The target is an ASCH domain-containing protein from Eubacteriales.

Target sequence: MKEGYKLEDTIILNGKVGWVNTGDDADSIIGIQNIQKVKRFSGEEIVVSNDGFAFSKEMESRCGWLDRYASIQMLTGDTPIDMDHIDETKIVSMEGITESEYYHRYSDYTGYLWTEEEFKCGGHDLLKILEGNMGKYIHIEIELYSRC

Starting antibody Fv, with heavy (HC) and light (LC) chains each numbered sequentially: VH: EVQLQESGPSLVKPSQTLSLTCSVTGDSVTSGSWSWIRKFPGNKLEYMGYINKDGNPNYHPSLKSRISITRDTSKNQYYLQLNSVTTEDTATYYCASPRDLVWGAGTTVTVSS VL: DIVLTQSPATLSVTPGDSVSLSCRASQSVRFFLHWYQQKSHESPRLLIKYAHKLASGIPSRFSGSGSGTDFTLSINSVETEDFGMYFCQQIYDDNPTFGGGTKLEIK

Co-folded model of the target and the binder:
């Protein structure tokens, strides 16, 4: 692992990439559907909405995303991911400093204030990666570290 | 329940101004952005523009030189004017509620000599 | 303008078939995409809002998926009342645009 960092948590998500409702019609966040519980190394369970795990919202509010180093491994597929038979050659890995940025703009057409997000690990935008896998099954393992 | 109804002439001569009215019930024309949309022969849809909650219009760039969208809040109506029409403006014209969630029945306007 | 390309232009099916209609955008519109149905002699009817949300009063056999540039409207077990035109619309910017439409017709 990274020298000078302490592992704080491991979050394991397994489900289907999709939009997760967080409020009104335009309040959807990309996330993982068909998850009732999120497995964590700390042993704490996160109960998510029936719509699923709204990725950026849950990672920030419950998992301590900000000011971390993250190591992320993910695997996508057209069928449910078998946790017992993972093809390791198809795992996509990334790591680095966690970053988030929020942009607000008013849409005159809709009359709503839109929030657009950047949600990065080591320069990789996780929200864009999830959007590119819309409708696919996904397994994600996220290790979160803090500096010693 | 929001309802919209278009009214105006069914025939307009080339070079004249097309004027249409959208009458709204069940919501206020100040509640958001209210739209004008048209469908050409051949089923092509064109978004023409909207008037926002503050009464400021926004127009499709291709129409900006000859389109006007206005409203009358006391009558709960908004209006389309399209200047210098040609036969290419023959279409079914629709008004639509904010976010285009509810459309009027539409009115067919023919531009012909 | 953001160009929306719908395919196929015409889809001939027998009632009971399941179908998928495609809408592709020339640049990302994220999830800001609506689907409409228009039957002969009727005004357009909203089916799907914001890419995936079923509009009020719309049967559950309709569903939407996609994000960014590729979107799909799915109809599970087409009924005779479903034949007509289908349009996608992007509402990402203040200059909304429509796709050219897909005609769903009886085989």
């Amino acid at each position: 692992m990274k020298e000078g960092y302490k592992l704080e948590d491991t979050i394991i998500l397994n489900g289907k990439v999709g939009w997760v409702n967080t409020g009104d019609d335009a309040d959807s966040i990309i996330g993982i559907q068909n998850i009732q519980k999120v497995k964590r190394f700390s042993g704490e369970e996160i109960v998510v909405s029936n719509d699923g795990f709204a990725f950026s919202k849950e990672m920030e509010s419950r998992c301590g995303w900000l000011d971390r180093y993250a190591s992320i491994q993910m695997l996508t597929g057209d069928t449910p991911i078998d946790m017992d038979h993972i093809d390791e050659t198809k795992i996509v890995s990334m790591e680095g400093i966690t970053e988030s940025e929020y942009y607000h703009r008013y849409s005159d057409y809709t009359g709503y204030l839109w929030t657009e997000e950047e949600f990065k690990c080591g320069g990789h935008d996780l929200l864009k990666i999830l959007e590119g896998n819309m409708g696919k099954y996904i397994h994600i393992e996220i290790e979160l570290y803090s500096r010693c | 329940e929001v309802q919209l109804q278009e009214s105006g002439p069914s025939l307009v001569k080339p070079s004249q101004t097309l004027s249409l009215t959208c009458s709204v019930t069940g919501d206020s024309v100040t509640s958001g952005s209210w739209s004008w949309i048209r469908k050409f022969p051949g089923n092509k849809l064109e978004y023409m523009g909207y008037i926002n909650k503050d009464g400021n219009p926004n127009y499709h760039p291709s129409l900006k030189s000859r389109i006007s969208i206005t409203r009358d809040t006391s009558k709960n109506q908004y209006y389309l004017q399209l200047n210098s029409v040609t036969t290419e403006d023959t279409a079914t014209y629709y008004c639509a509620s904010p976010r285009d969630l509810v459309w009027g029945a539409g009115t067919t306007v023919t531009v012909s000599s | 303008d953001i160009v929306l390309t719908q395919s196929p232009a015409t889809l001939s099916v027998t009632p009971g078939d399941s179908v998928s209609l495609s809408c592709r955008a020339s640049q990302s519109v994220r999830f800001f995409l609506h689907w409409y149905q228009q039957k002969s002699h009727e005004s357009p009817r909203l089916l799907i809002k914001y890419a995936h949300k079923l509009a009020s009063g719309i049967p559950s056999r309709f569903s939407g998926s996609g994000s960014g540039t590729d979107f799909t409207l799915s109809i599970n077990s087409v009924e005779t009342e479903d034949f007509g035109m289908y349009f996608c619309q992007q509402i990402y910017d203040d200059n909304p645009t429509f796709g050219g439409g897909t005609k769903l017709e009886i085989k």

All structures and outcomes here were computed, and none was measured.

Trial 1 combined LC F31N in CDR-L1 with LC I91V in CDR-L3. LC Phe31 had rested against target Trp19, and LC Ile91 against target Tyr109. The pair was predicted to improve binding and became the parent sequence. Both contacts survived, and LC Asn31 added a hydrogen bond to the target's Ala26 backbone. An amide can bond where a phenyl ring cannot, which may explain the gain, although neither replacement was tested alone.

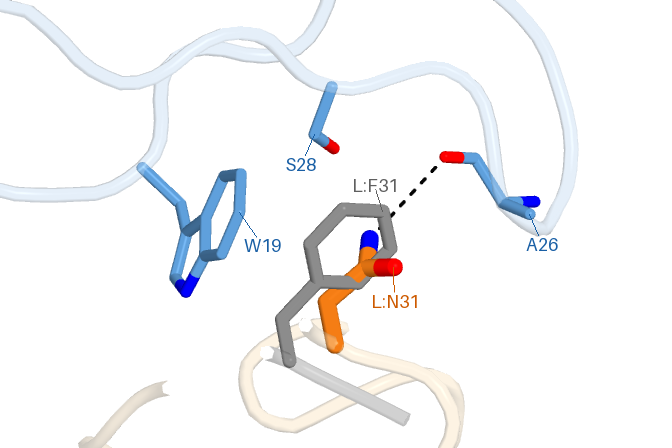
LC F31N with target Trp19, Ala26 and Ser28 (in close-ups, old side chains are gray, new ones orange and target residues blue). In every panel, a dashed line is a polar contact in that particular model; the text counts only contacts that most of the models share.

Trial 2 made HC Y50V and N52K in CDR-H2, plus LC Y50G in CDR-L2. Both HC residues had hydrogen-bonded to target Asp108, with HC Tyr50 also contacting Tyr109, while LC Tyr50 lay against target Asp25 and Ala26. The variant ranked far lower. HC Lys52 formed a salt bridge to Asp108, but HC Val50 only grazed the target and LC Gly50 had no lasting contact. The new charge pair apparently could not compensate for two missing rings.

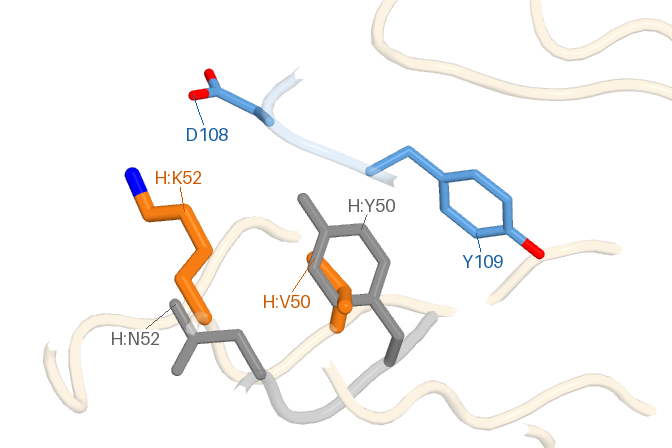
HC Y50V and N52K with target Asp108 and Tyr109.

Trial 3 joined HC Y50V to LC F32L and D94G. HC Tyr50 had engaged target Asp108 and Tyr109, LC Phe32 had touched target Ala26 and Trp114, and LC Asp94 had hydrogen-bonded to target Ser107 and the Tyr109 backbone. Predicted affinity was much lower. The complex could not be modelled reliably, perhaps because aromatic surface and hydrogen-bonding groups were removed together.

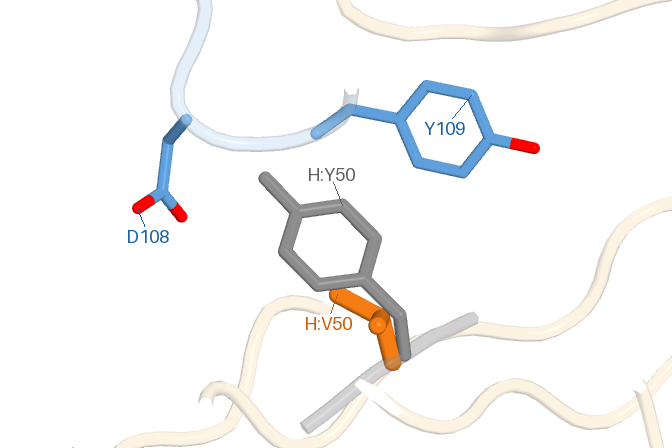
HC Y50V, overlaid on the parent's pose, with target Asp108 and Tyr109.

Trial 4 tested LC K53D in CDR-L2. The lysine had lain against target Asp25 and hydrogen-bonded to target Asn21 and the backbone of Gly23, Asp25 and Asp27. This replacement underperformed badly in silico, leaving no trustworthy pose. Aspartate cannot donate those bonds, and this acidic target loop would probably repel it.

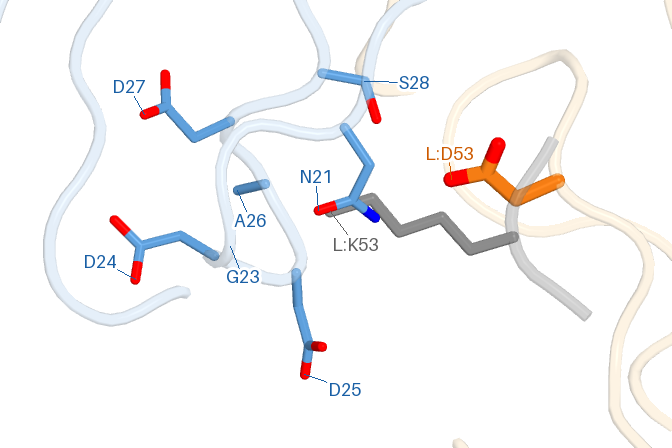
LC K53D with target Asn21 and the stretch from Gly23 to Ser28.

Trial 5 brought together LC R30T, K53H and Y92L. LC Arg30 had contacted target Trp19, Trp114 and the Ser28 backbone, LC Lys53 the acidic loop, and LC Tyr92 target Arg105 and Trp114. The combination was far inferior by the score. Its placement on the target was uncertain. Histidine, shorter and mostly neutral, was probably a poor substitute for lysine, but the other replacements may have contributed.

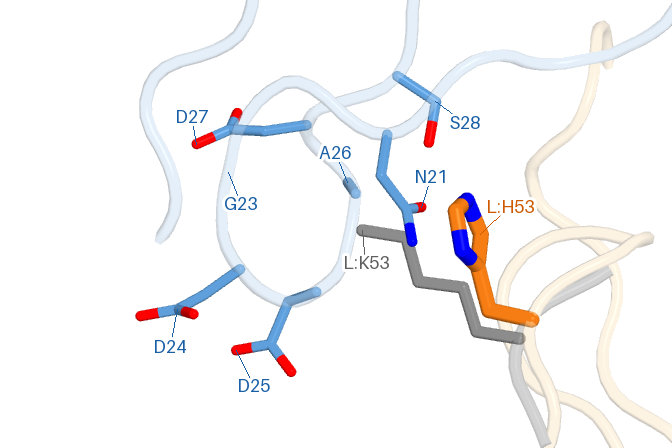
LC K53H, overlaid on the parent's pose, with target Asn21 and Gly23 through Ser28.

Trial 6 introduced LC Y92E in CDR-L3, where the tyrosine had hydrogen-bonded to target Arg105 and leaned on both it and Trp114. Predicted affinity was essentially unchanged, and the parent sequence was kept. LC Glu92 made a salt bridge to Arg105, while LC Arg30 lost its bond to target Ser28 and sat near the like-charged Arg105. Gains and losses may have cancelled.

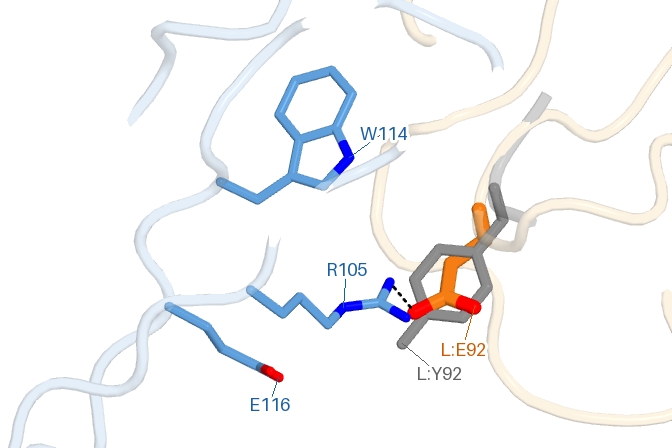
LC Y92E with target Arg105, Trp114 and Glu116.

Trial 7 paired HC R99K in CDR-H3 with the reversions LC N31F and V91I. HC Arg99 had touched target Thr110 and Tyr112, LC Asn31 target Trp19 and Ala26, and LC Val91 target Tyr109. The set was predicted to impair binding. Each position kept its partners, but hydrogen bonds from LC Asn31 to Ala26, LC Arg30 to target Ser28 and LC Asp94 to target Ser107 disappeared. Undoing trial 1 was the likely cause.

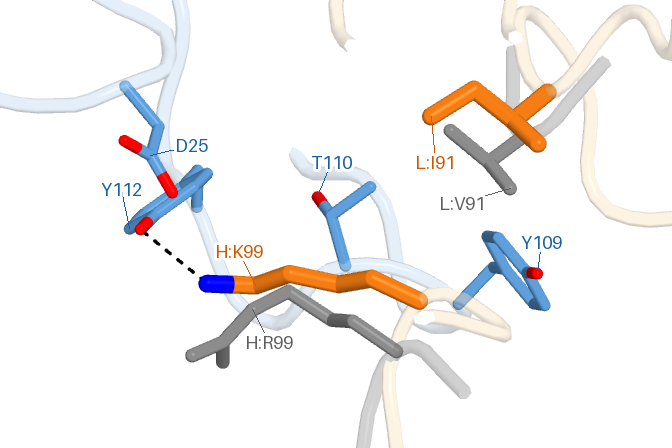
HC R99K and LC V91I with target Asp25, Tyr109, Thr110 and Tyr112.

Trial 8 comprised HC R99N, LC Y50D and LC Y92F. On the target, the original residues had contacted Thr110 and Tyr112, Asp25 and Ala26, and Arg105 and Trp114, respectively. This design ranked much lower. No dependable pose emerged. Placing a carboxylate beside target Asp25 was a plausible cause, though it was not isolated.

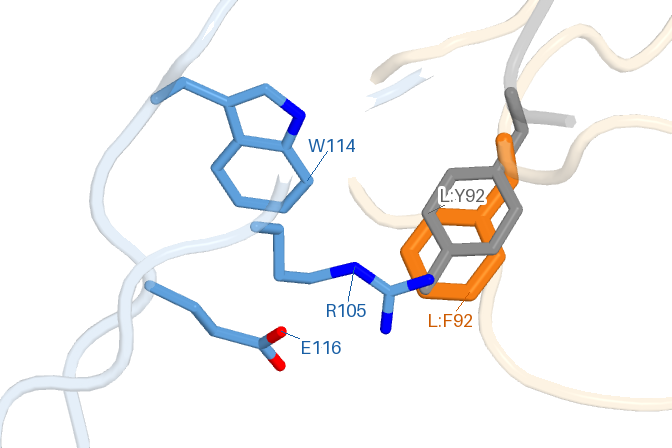
LC Y92F with target Arg105, Trp114 and Glu116.

Trial 9 applied LC Y92H alone, again replacing the tyrosine that met target Arg105 and Trp114. The variant ranked about level with the parent sequence and was not adopted. The histidine made no persistent target contact, suggesting that the tyrosine's interactions had contributed little.

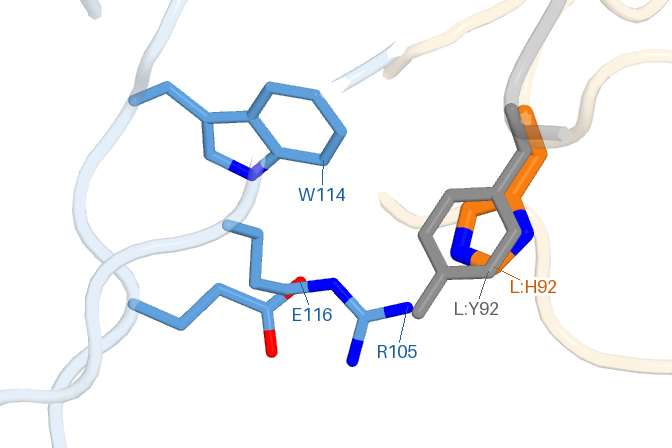
LC Y92H with target Arg105, Trp114 and Glu116.

Trial 10 examined LC K53R, exchanging the lysine bonded to target Asn21, Gly23, Asp25 and Asp27. Predicted affinity was lower. The arginine gained a salt bridge to Asp25 and a hydrogen bond to target Ser28, but kept only the Asp25 backbone bond from the old network. LC Asn31 also lost its bond to target Ala26. Positive charge alone seemed insufficient, with lysine's compact tip probably fitting the loop better than a broad guanidinium group.

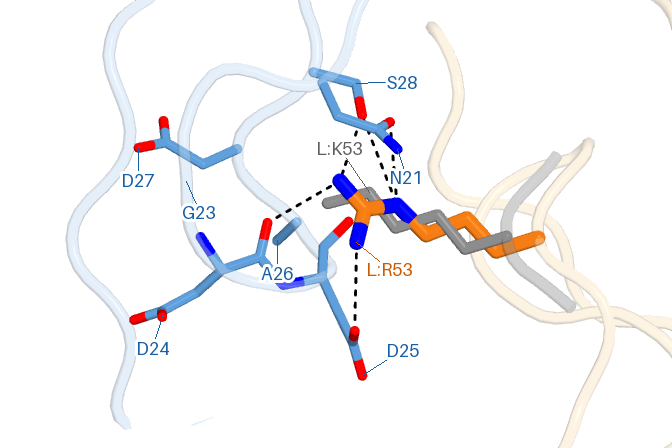
LC K53R with target Asn21 and Gly23 through Ser28.

Trial 11 coupled LC Y50G with LC Y92F, replacing tyrosines that had faced target Asp25 and Ala26, and target Arg105 and Trp114, respectively. The pair underperformed in silico. LC Phe92 still touched Arg105, but LC Gly50 made no stable contact, and LC Asn31 and Phe32 lost interactions with Ala26. Since LC position 92 had tolerated other residues, the missing ring at LC position 50 was the likelier cause.

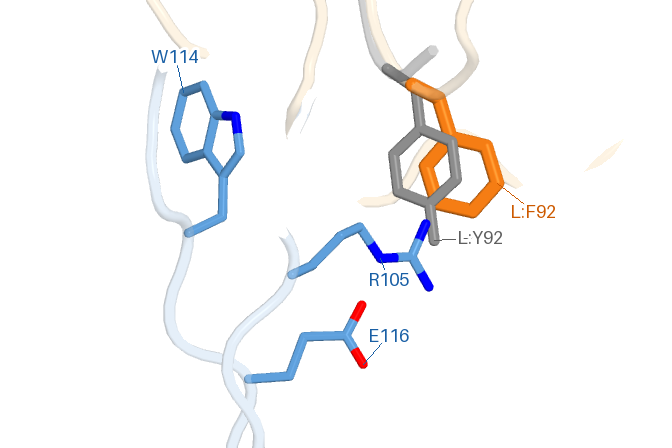
LC Y92F with target Arg105, Trp114 and Glu116.

Trial 12 made HC D100N, LC K49R and LC K53I. HC Asp100 had hydrogen-bonded to target Tyr109, framework residue LC Lys49 had formed a salt bridge with target Asp25, and LC Lys53 had bonded to the surrounding loop. By the score, the result was inferior. The first two replacements preserved their interactions, whereas LC Ile53 merely rested on Asp25. Its inability to hydrogen-bond probably accounted for the decline.

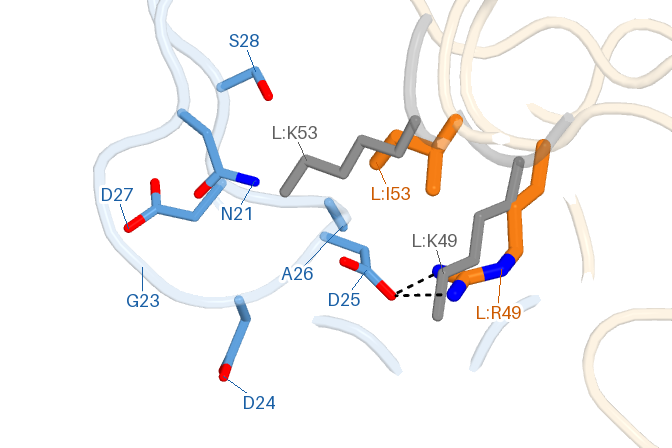
LC K53I and K49R with target Asn21 and Gly23 through Ser28.

Trial 13 tested HC W34R in CDR-H1, where the tryptophan had no consistent target contact. The variant outperformed the parent sequence in silico and took its place. The arginine made no steady contact either, but neighboring HC Ser35 now touched and hydrogen-bonded to target Tyr109, and LC Ser67 reached target Met134. The effect was presumably indirect, and the contacts did not establish its cause.

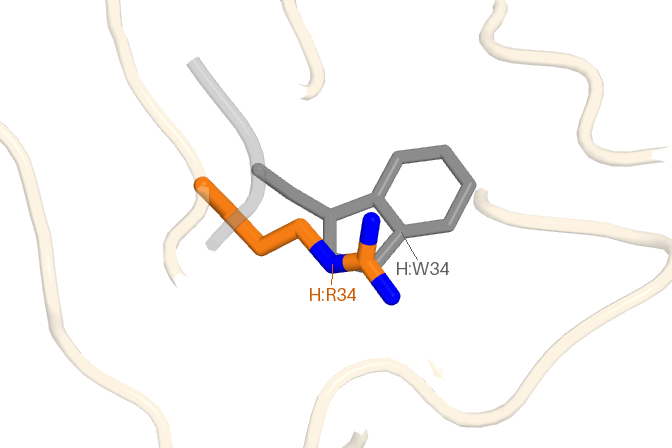
HC W34R, with no target residue near enough to be drawn.

Trial 14 combined HC R99K with LC A51V and H52Y in CDR-L2. HC Arg99 had only brushed target Thr110, and LC Ala51 target Trp19, while LC His52 had contacted Trp19 and hydrogen-bonded to target Asn21. The variant ranked higher and was carried forward. HC Lys99 and LC Val51 remained marginal contacts. LC Tyr52 spanned target Trp19 and Ser28, hydrogen-bonding to the latter, and LC Lys53 regained a bond to Asn21. The larger ring may have covered this strand surface better, although its contribution was not isolated.

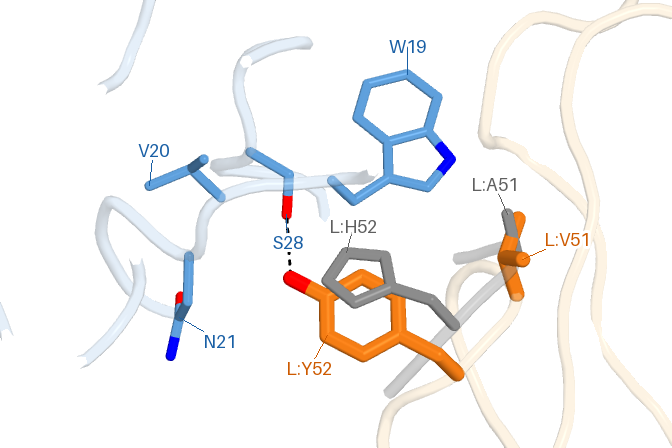
LC H52Y and A51V with target Trp19, Val20, Asn21 and Ser28.

This was the best design overall, carrying HC W34R and R99K and LC F31N, A51V, H52Y and I91V. It ranked far higher than the starting antibody, and its interface was predicted with confidence.

Final sequence: VH: EVQLQESGPSLVKPSQTLSLTCSVTGDSVTSGSRSWIRKFPGNKLEYMGYINKDGNPNYHPSLKSRISITRDTSKNQYYLQLNSVTTEDTATYYCASPKDLVWGAGTTVTVSS VL: DIVLTQSPATLSVTPGDSVSLSCRASQSVRNFLHWYQQKSHESPRLLIKYVYKLASGIPSRFSGSGSGTDFTLSINSVETEDFGMYFCQQVYDDNPTFGGGTKLEIK

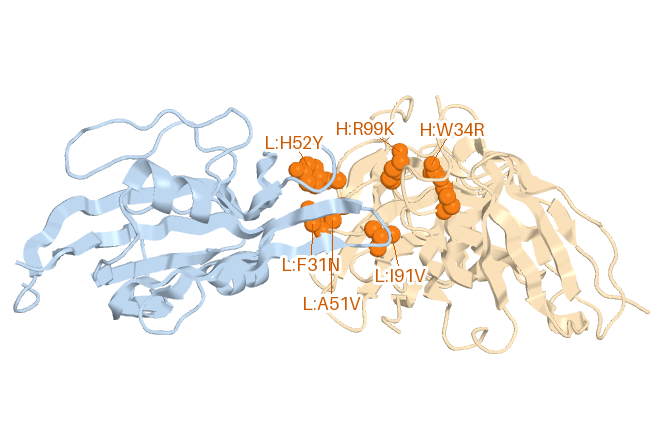
The final complex, with the target pale blue, the binder pale orange and side chains differing from the start as orange spheres.

The predictions favored a binder that held two target loops. At the acidic Gly23 to Asp27 loop, the clearest preference was for LC Lys53 as a compact, positive hydrogen-bond donor, supported by the LC Lys49 salt bridge, the LC Tyr50 ring and the LC Asn31 amide. At target Asp108 and Tyr109, the favored designs kept hydrogen bonds from HC Ser33, Tyr50 and Asn52 and LC Asp94, with LC Val91 supplying nonpolar contact. Aromatic LC Phe32 and Tyr52 covered target Trp114 and Trp19, respectively, while LC position 92 was permissive. HC Arg34 was favored for uncertain reasons.

The predictions argued against acidic residues facing the Asp25 loop, against even arginine in place of LC Lys53, and against shrinking either chain's Tyr50, though those tyrosines were only replaced in combinations. A new salt bridge brought no predicted gain where it displaced existing hydrogen bonds.